# Substitutions in a nanobody against toxin YafO

Target, toxin YafO from a Gammaproteobacteria bacterium: MIEIFKTELIRKQATPTELEQLEKDFARYKETGIPADCFGRDVLYNHVNSLPSVLSAELKHIHLLPSAHKSVNTTRQFNKTSDNHLVYCNGYYSNEAYLLIAILAPDAHAQSRKNNVMFKLAQIAENFRENN

Starting nanobody, numbered sequentially along the chain: QVQLVESGGGSVQAGGSLRLSCAASGSIDDDYAMAWFRQAPGKGREGVAVISSNGHYADAVKGRFTISQDNAKNTLYLQMNSLKPEDTAMYYCAAAEPYRLGLNIYNPELYDYWGQGTQVTVSS

Predicted starting complex, target first:
């Protein structure tokens, strides 16, 4: 059974209604493998310049798409990109535990290039994974 | 520590233009998101525009206002065109680390640094 946890950070980054819908969509996606219309590319942070802490925390992100009318049915999920990213991780001891860490917005690609930003997100992920 | 000081406010007739400036005493490069907020008498602070890599605007000002910054001068700008009496407010410059903003870019609680404000008055 998938269990979704949320940081205090992400709770401030969206309305309660938006976050509840995001959590529901995320849980269904991880249970079924079928992404919601708003979920595009879903990958690890593993660029050549990624911090060791980002890599070891296995920090991941989903590109959040603005509306279903902008997506093309024939486009693979990997090719659906945006500049608003949901940052998350799995538990270390449980692959059914997930932490929703933050929404990087606006300008998520520019933010993810900043080591101070990514270090902070990786610390949050590491703390979660040590206990889950 | 970042200190922010606004200038360029004043009185103008409807349809006119003003350019607000916000001088920073520290670095305001792409490590911070910078924003303009405004507060009319008896109302809460509302977001006007936010810039990090790109400019983002509240619906009420889209197409009329332009946010920009000059990192060489540590200065944030708000170009305000086609001003309306509804734009009358105290205007504030603010700064935050961008990763804190998320979908709530106009939530004033997310901004760590604030200026003292500059008054804009638009008469009919």
């Amino acid at each position: 059974m998938i269990e979704i946890f949320k940081t205090e950070l992400i709770r401030k980054q969206a309305t309660p209604t938006e976050l509840e819908q995001l959590e529901k969509d995320f849980a269904r996606y991880k249970e079924t493998g079928i992404p919601a219309d708003c979920f595009g590319r879903d990958v690890l942070y593993n660029h050549v310049n990624s911090l060791p802490s980002v890599l070891s925390a296995e920090l991941k992100h989903i590109h959040l798409l603005p509306s279903a009318h902008k997506s093309v049915n024939t486009t693979r999920q990997f090719n659906k990109t945006s500049d608003n990213h949901l940052v998350y991780c799995n538990g270390y001891y449980s692959n059914e535990a997930y932490l929703l860490i933050a929404i990087l917005a606006p300008d998520a690609h520019a933010q993810s290039r900043k080591n101070n930003v990514m270090f902070k997100l990786a610390q949050i992920a590491e703390n979660f994974r040590e206990n889950n | 520590q970042v200190q922010l000081v606004e200038s360029g406010g004043g009185s103008v007739q409807a349809g006119g233009s003003l350019r607000l400036s916000c001088a920073a005493s520290g670095s305001i490069d792409d490590d911070y998101a910078m924003a303009w907020f405004r507060q009319a008498p008896g109302k809460g602070r509302e977001g006007v525009a936010v810039i990090s890599s790109n400019g983002h605007y509240a619906d009420a000002v889209k197409g009329r206002f332009t946010i920009s910054q000059d990192n060489a001068k540590n200065t944030l700008y708000l170009q305000m065109n086609s001003l309306k009496p509804e734009d009358t407010a105290m205007y504030y410059c603010a700064a935050a680390e961008p990763y804190r903003l998320g979908l709530n870019i106009y939530n004033p609680e997310l901004y760590d640094y604030w200026g003292q404000g500059t008054q804009v008055t638009v008469s009919s």

All structures and outcomes here are computed predictions, not measurements.

## Y to L at position 99

The binder's Y99, in CDR3, rests against target L9, V117 and K120, with backbone hydrogen bonds to Q13 and Q111. This substitution seems to help predicted binding, and the candidate becomes the running best.

L99 keeps these contacts except the Q111 bond. Its neighbours lose some contacts and gain others, including hydrogen bonds to target K12 and Q13. The smaller side chain may let the loop settle differently.

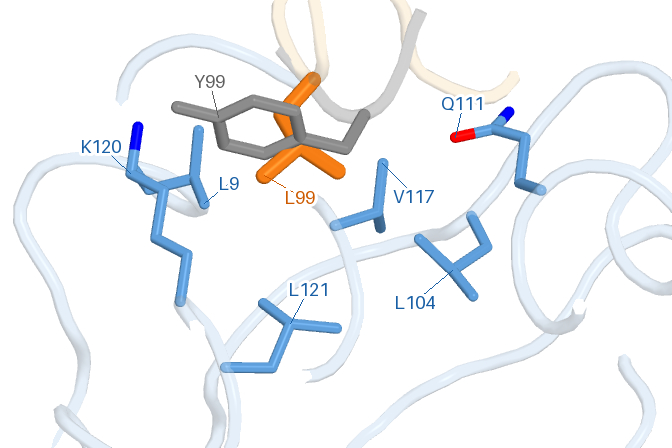
Y (gray) to L (orange) at position 99, with target residues including L9, V117 and K120 in blue. In every panel, a dashed line is a polar contact in that particular model; the description keeps to bonds found in a majority of the models.

## S to R at position 53, G to H at 102

In the binder, S53 of CDR2 makes a backbone hydrogen bond to target D107, while G102 of CDR3 grazes target Q13, I103 and A105. The variant is predicted to bind far worse.

No reliable bound arrangement emerges. Either larger side chain could crowd the interface.

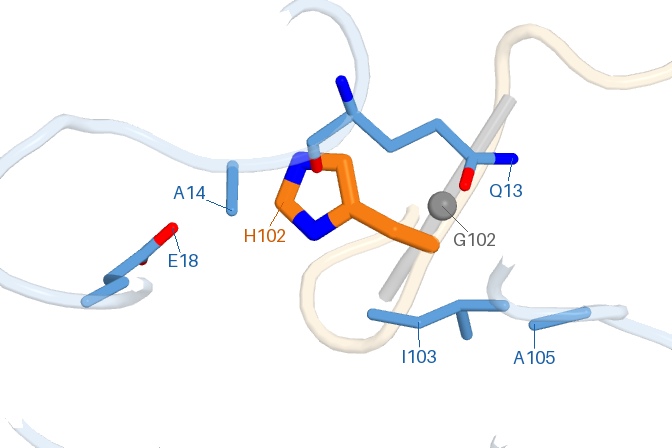
G to H at position 102, with target Q13, I103 and A105.

## D to N at position 31, G to L at 102

The binder's D31, in CDR1, forms a salt bridge with target K114 and a hydrogen bond to N116. Binder G102 lies beside target I103. With this pair, predicted binding suffers greatly.

The nanobody again cannot be placed with confidence. Both such candidates enlarge position 102, which suggests that room there is limited.

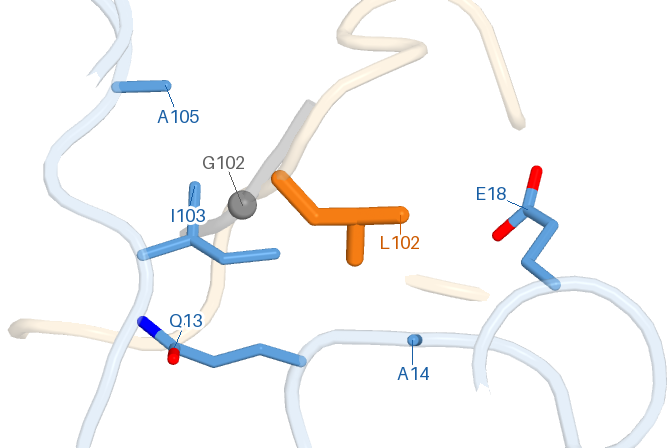
G to L at position 102, with target Q13, I103 and A105.

## S to N at position 53, G to D at 102

Binder S53 sits against target D107, and binder G102 brushes target Q13. These substitutions seem to hurt predicted binding.

N53 adds a hydrogen bond to target K114, but D102 brings its negative charge near target E18. Repulsion, along with lost packing by binder L101 and L103, may outweigh the gain.

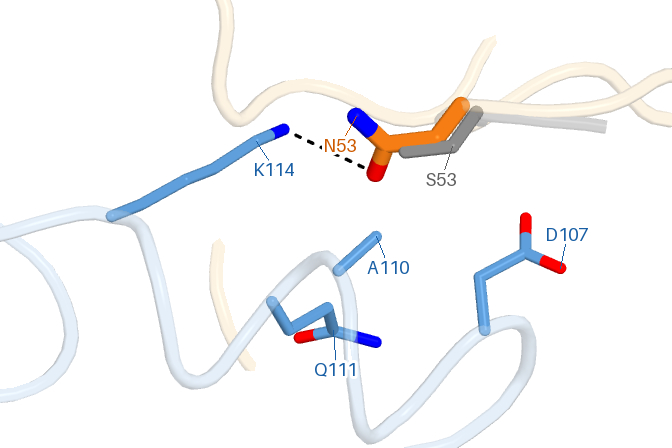
S to N at position 53, with target D107, A110 and K114.

## D to G at position 31, L to F at 101, I to P at 105, L to E at 110

Binder D31 pairs with target K114. In CDR3, L101 and I105 lean on target P106, and L110 skims target K12. The variant binds far worse in the prediction.

F101 and P105 still meet target P106, and E110 only grazes target Q13. G31 loses the salt bridge and hydrogen bond. That loss may contribute, as may a loop constrained by proline, but neither is isolated.

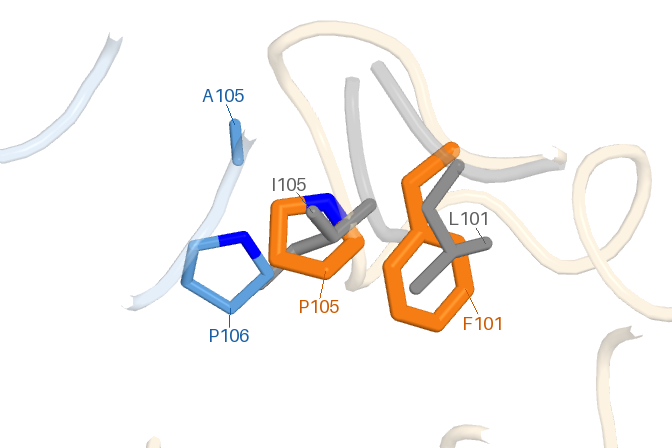
L to F at position 101 and I to P at 105, with target A105 and P106.

## L to W at position 99

Binder L99 nestles against target L9, V117 and K120. With tryptophan, modelled binding suffers, so the running best keeps leucine.

W99 also reaches target L121, and binder E97 gains a salt bridge to target K120, while hydrogen bonds elsewhere are traded. These contacts do not readily explain the decline.

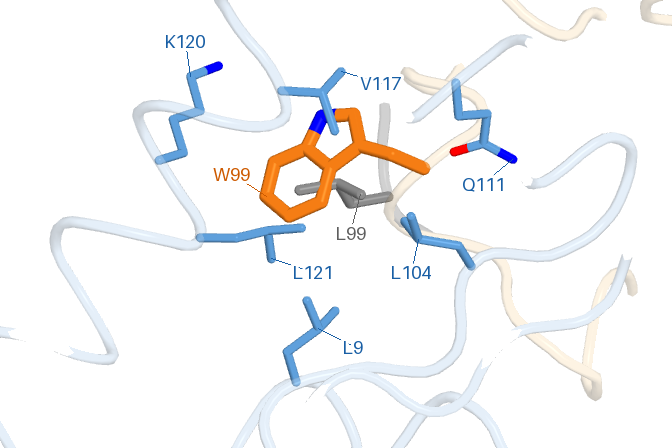
L to W at position 99, with target L9, V117, K120 and L121.

## N to S at position 54, H to Y at 56, L to W at 99, R to K at 100

In CDR2, N54 and H56 hydrogen-bond to target D107. In CDR3, L99 covers the patch around target V117, and R100 bonds to the backbone of target K12. The set seems to help predicted binding, and all four substitutions enter the running best.

S54 and Y56 give up target D107. W99 adds target L104 and L121, K100 meets target L9 and Q13, and E97 pairs with target K120. Since tryptophan alone fares worse, its value probably depends on the accompanying substitutions.

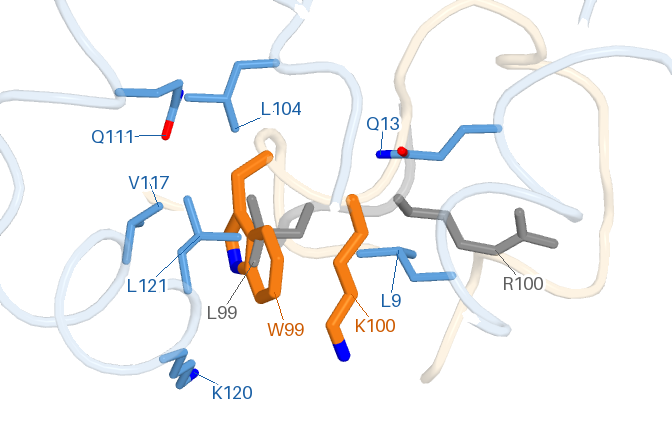
L to W at position 99 and R to K at 100, with target L9, Q13, L104 and L121.

## N to D at position 107

The binder's N107, in CDR3, hydrogen-bonds to the backbone of target K12. The variant is expected to bind far worse.

The aspartate holds no stable contact, and binder K100 lets go of target L9 and Q13. A likely reason is that asparagine can donate a hydrogen bond to a backbone carbonyl, whereas charged aspartate cannot.

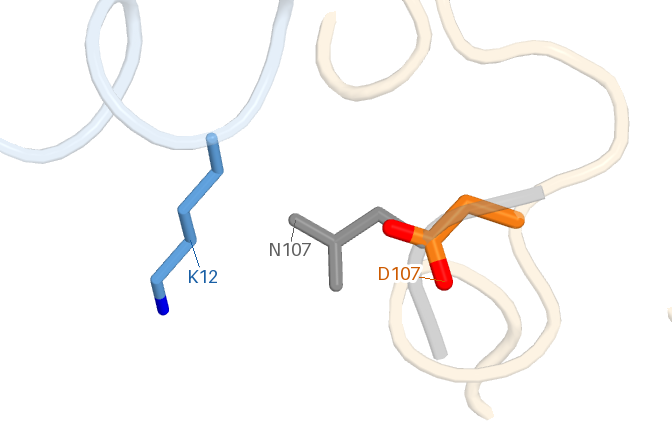
N to D at position 107, with target K12.

## Y to K at position 56, G to A at 102

Binder Y56 lightly touches target P106, as binder G102 does target Q13, I103 and A105. Here computed binding suffers.

K56 finds no lasting partner, A102 presses against target Q13 and I103, and binder S53 loses its bond to target D107. Even a methyl group may crowd this spot, though the lysine could also be responsible.

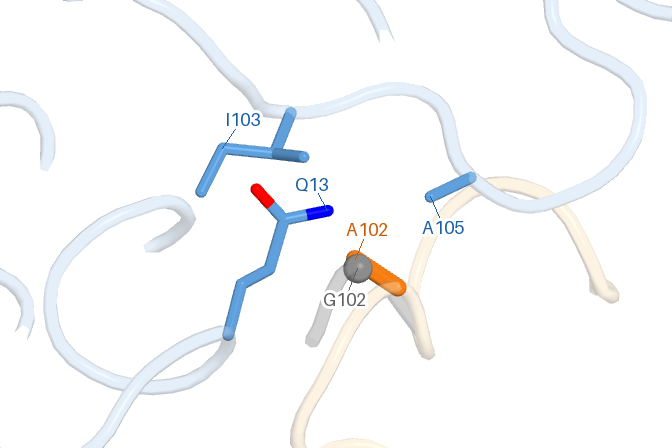
G to A at position 102, with target Q13, I103 and A105.

## S to T at position 53, K to Q at 100, L to I at 101, L to D at 110

On the binder, S53 bonds to target D107, K100 contacts target L9 and Q13, L101 grazes target Q13 and A105, and L110 rests on target K12. The set seems to hurt predicted binding severely.

No dependable complex results, so contacts cannot identify the cause. Branching close to the backbone at 53 and 101, or lost nonpolar packing at 110, might contribute.

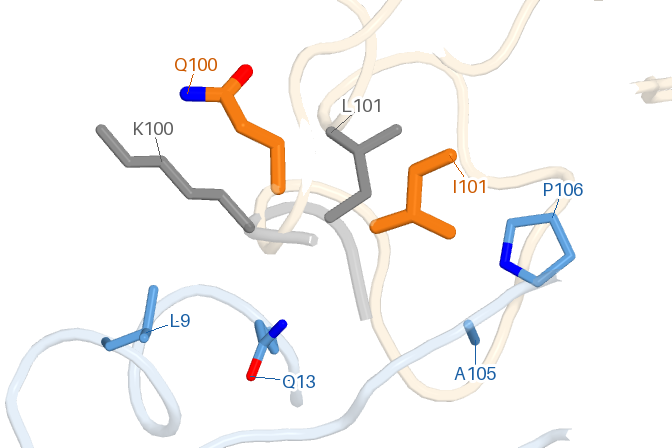
L to I at position 101 and K to Q at 100, with target L9, Q13, A105 and P106.

## P to A at position 98, Y to F at 106

In CDR3, P98 just reaches target A105 and Q111, while the binder's Y106 has no consistent target contact. The variant is predicted to bind better and becomes the running best.

Neither new residue adds a contact. Binder D31 regains its bond to target N116, and W99 loses its backbone bond to target Q13. The benefit may be indirect, perhaps through loop shape.

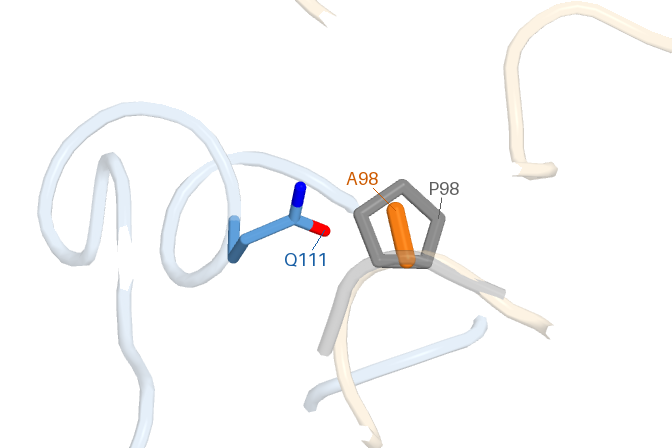
P to A at position 98, with target Q111.

## D to N at position 31

Binder D31 engages target K114 and N116. With asparagine, predicted binding is essentially unaffected, and the running best keeps aspartate.

N31 hydrogen-bonds to target K114, so the charge appears dispensable. This points to leucine at 102 as the problem in the earlier pairing, although the surrounding sequence differs.

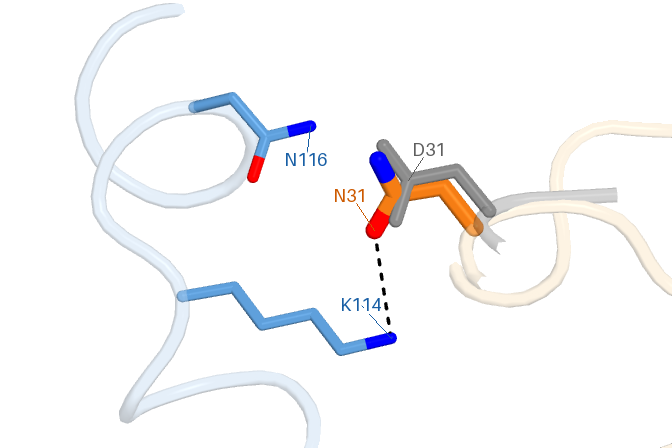
D to N at position 31, with target K114 and N116.

## S to D at position 52, S to Y at 53, Y to K at 56, G to S at 102

In CDR2, S52 skims target P106 and D107, S53 bonds to that aspartate, and Y56 lies on that proline. Binder G102 shares a backbone hydrogen bond with target A105. These substitutions seem to hurt modelled binding greatly.

D52 and K56 hold no stable contacts, and Y53 meets target P106 instead of D107. S102 bonds to the backbone of target I103 instead of A105. Losing the original bonds and placing an acid near target D107 are plausible costs.

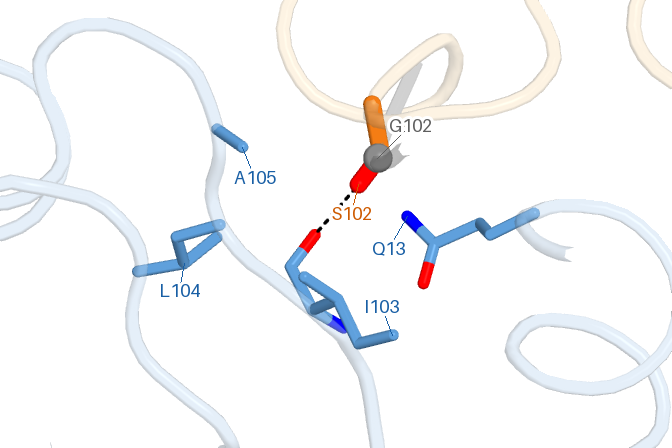
G to S at position 102, with target Q13, I103 and A105.

## D to W at position 31, L to F at 103

Binder D31 bonds to target K114 and N116. In CDR3, L103 touches target I103 and pairs backbones with target Q13. The variant is computed to bind worse.

W31 replaces polar bonds with packing, while binder D30 takes over the salt bridge. F103 additionally reaches target L64, N84 and A105. Wider contact need not mean better fit, and either ring may be too bulky.

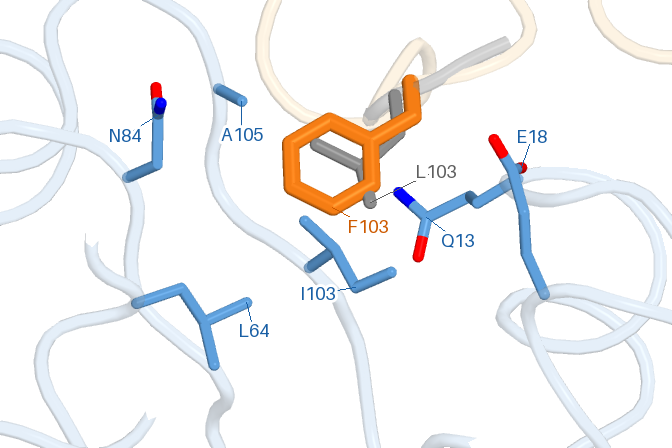
L to F at position 103, with target L64, N84, I103 and A105.

## D to S at position 31, A to S at 98, W to F at 99, E to D at 109

Binder D31 pairs with target K114, and W99 spans a patch that includes target L104. Also in CDR3, A98 grazes target A105 and Q111, and E109 grazes target K12. With this set, predicted binding suffers.

S98 and D109 remain peripheral, but S31 loses the polar bonds and F99 no longer reaches target L104. Either loss could account for the decline.

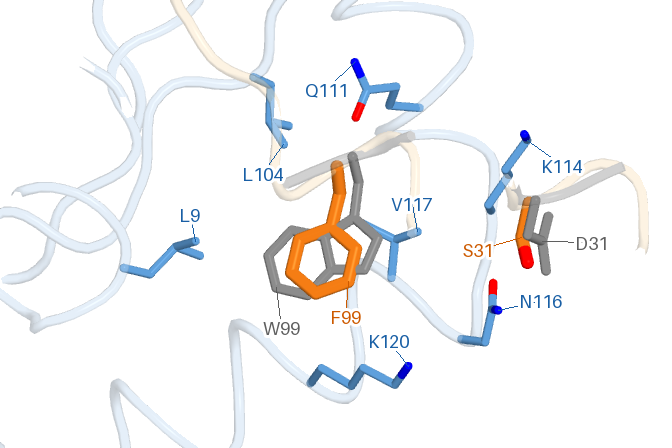
W to F at position 99 and D to S at 31, with target L104, K114, N116 and V117.

## The overall best design

The best candidate is the one that introduces A98 and F106, carrying forward S54, Y56, W99 and K100. It is predicted to bind far better than the start, with a confidently modelled interface.

Its sequence: QVQLVESGGGSVQAGGSLRLSCAASGSIDDDYAMAWFRQAPGKGREGVAVISSSGYYADAVKGRFTISQDNAKNTLYLQMNSLKPEDTAMYYCAAAEAWKLGLNIFNPELYDYWGQGTQVTVSS

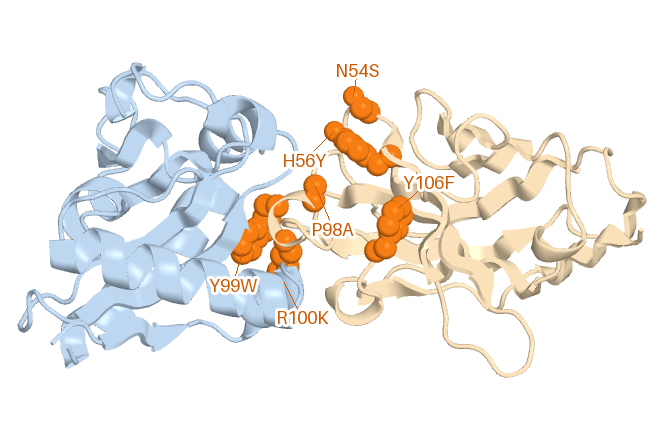
The final complex, with the target pale blue, the binder pale orange and side chains that differ from the start as orange spheres.

## What YafO wants from a binder

The predictions favor an interface carried mainly by CDR3, with a hydrophobic side chain at 99 against target L9, V117 and K120. Leucine serves there, while tryptophan is favored only alongside other substitutions. Binder K100, L103 and N104 hold target Q13 through backbone hydrogen bonds, acidic E97 pairs with target K120, and L110 rests on target K12. The clearest preference is for asparagine over aspartate at binder position 107, probably as a hydrogen-bond donor.

Outside CDR3, the predictions favor aspartate or asparagine at 31, facing target K114, and a small polar serine at 53, facing target D107. They argue against added bulk at 53 and against replacing glycine at 102, where an acid also approaches target E18. Every candidate altering either position fares worse, although neither is ever changed alone.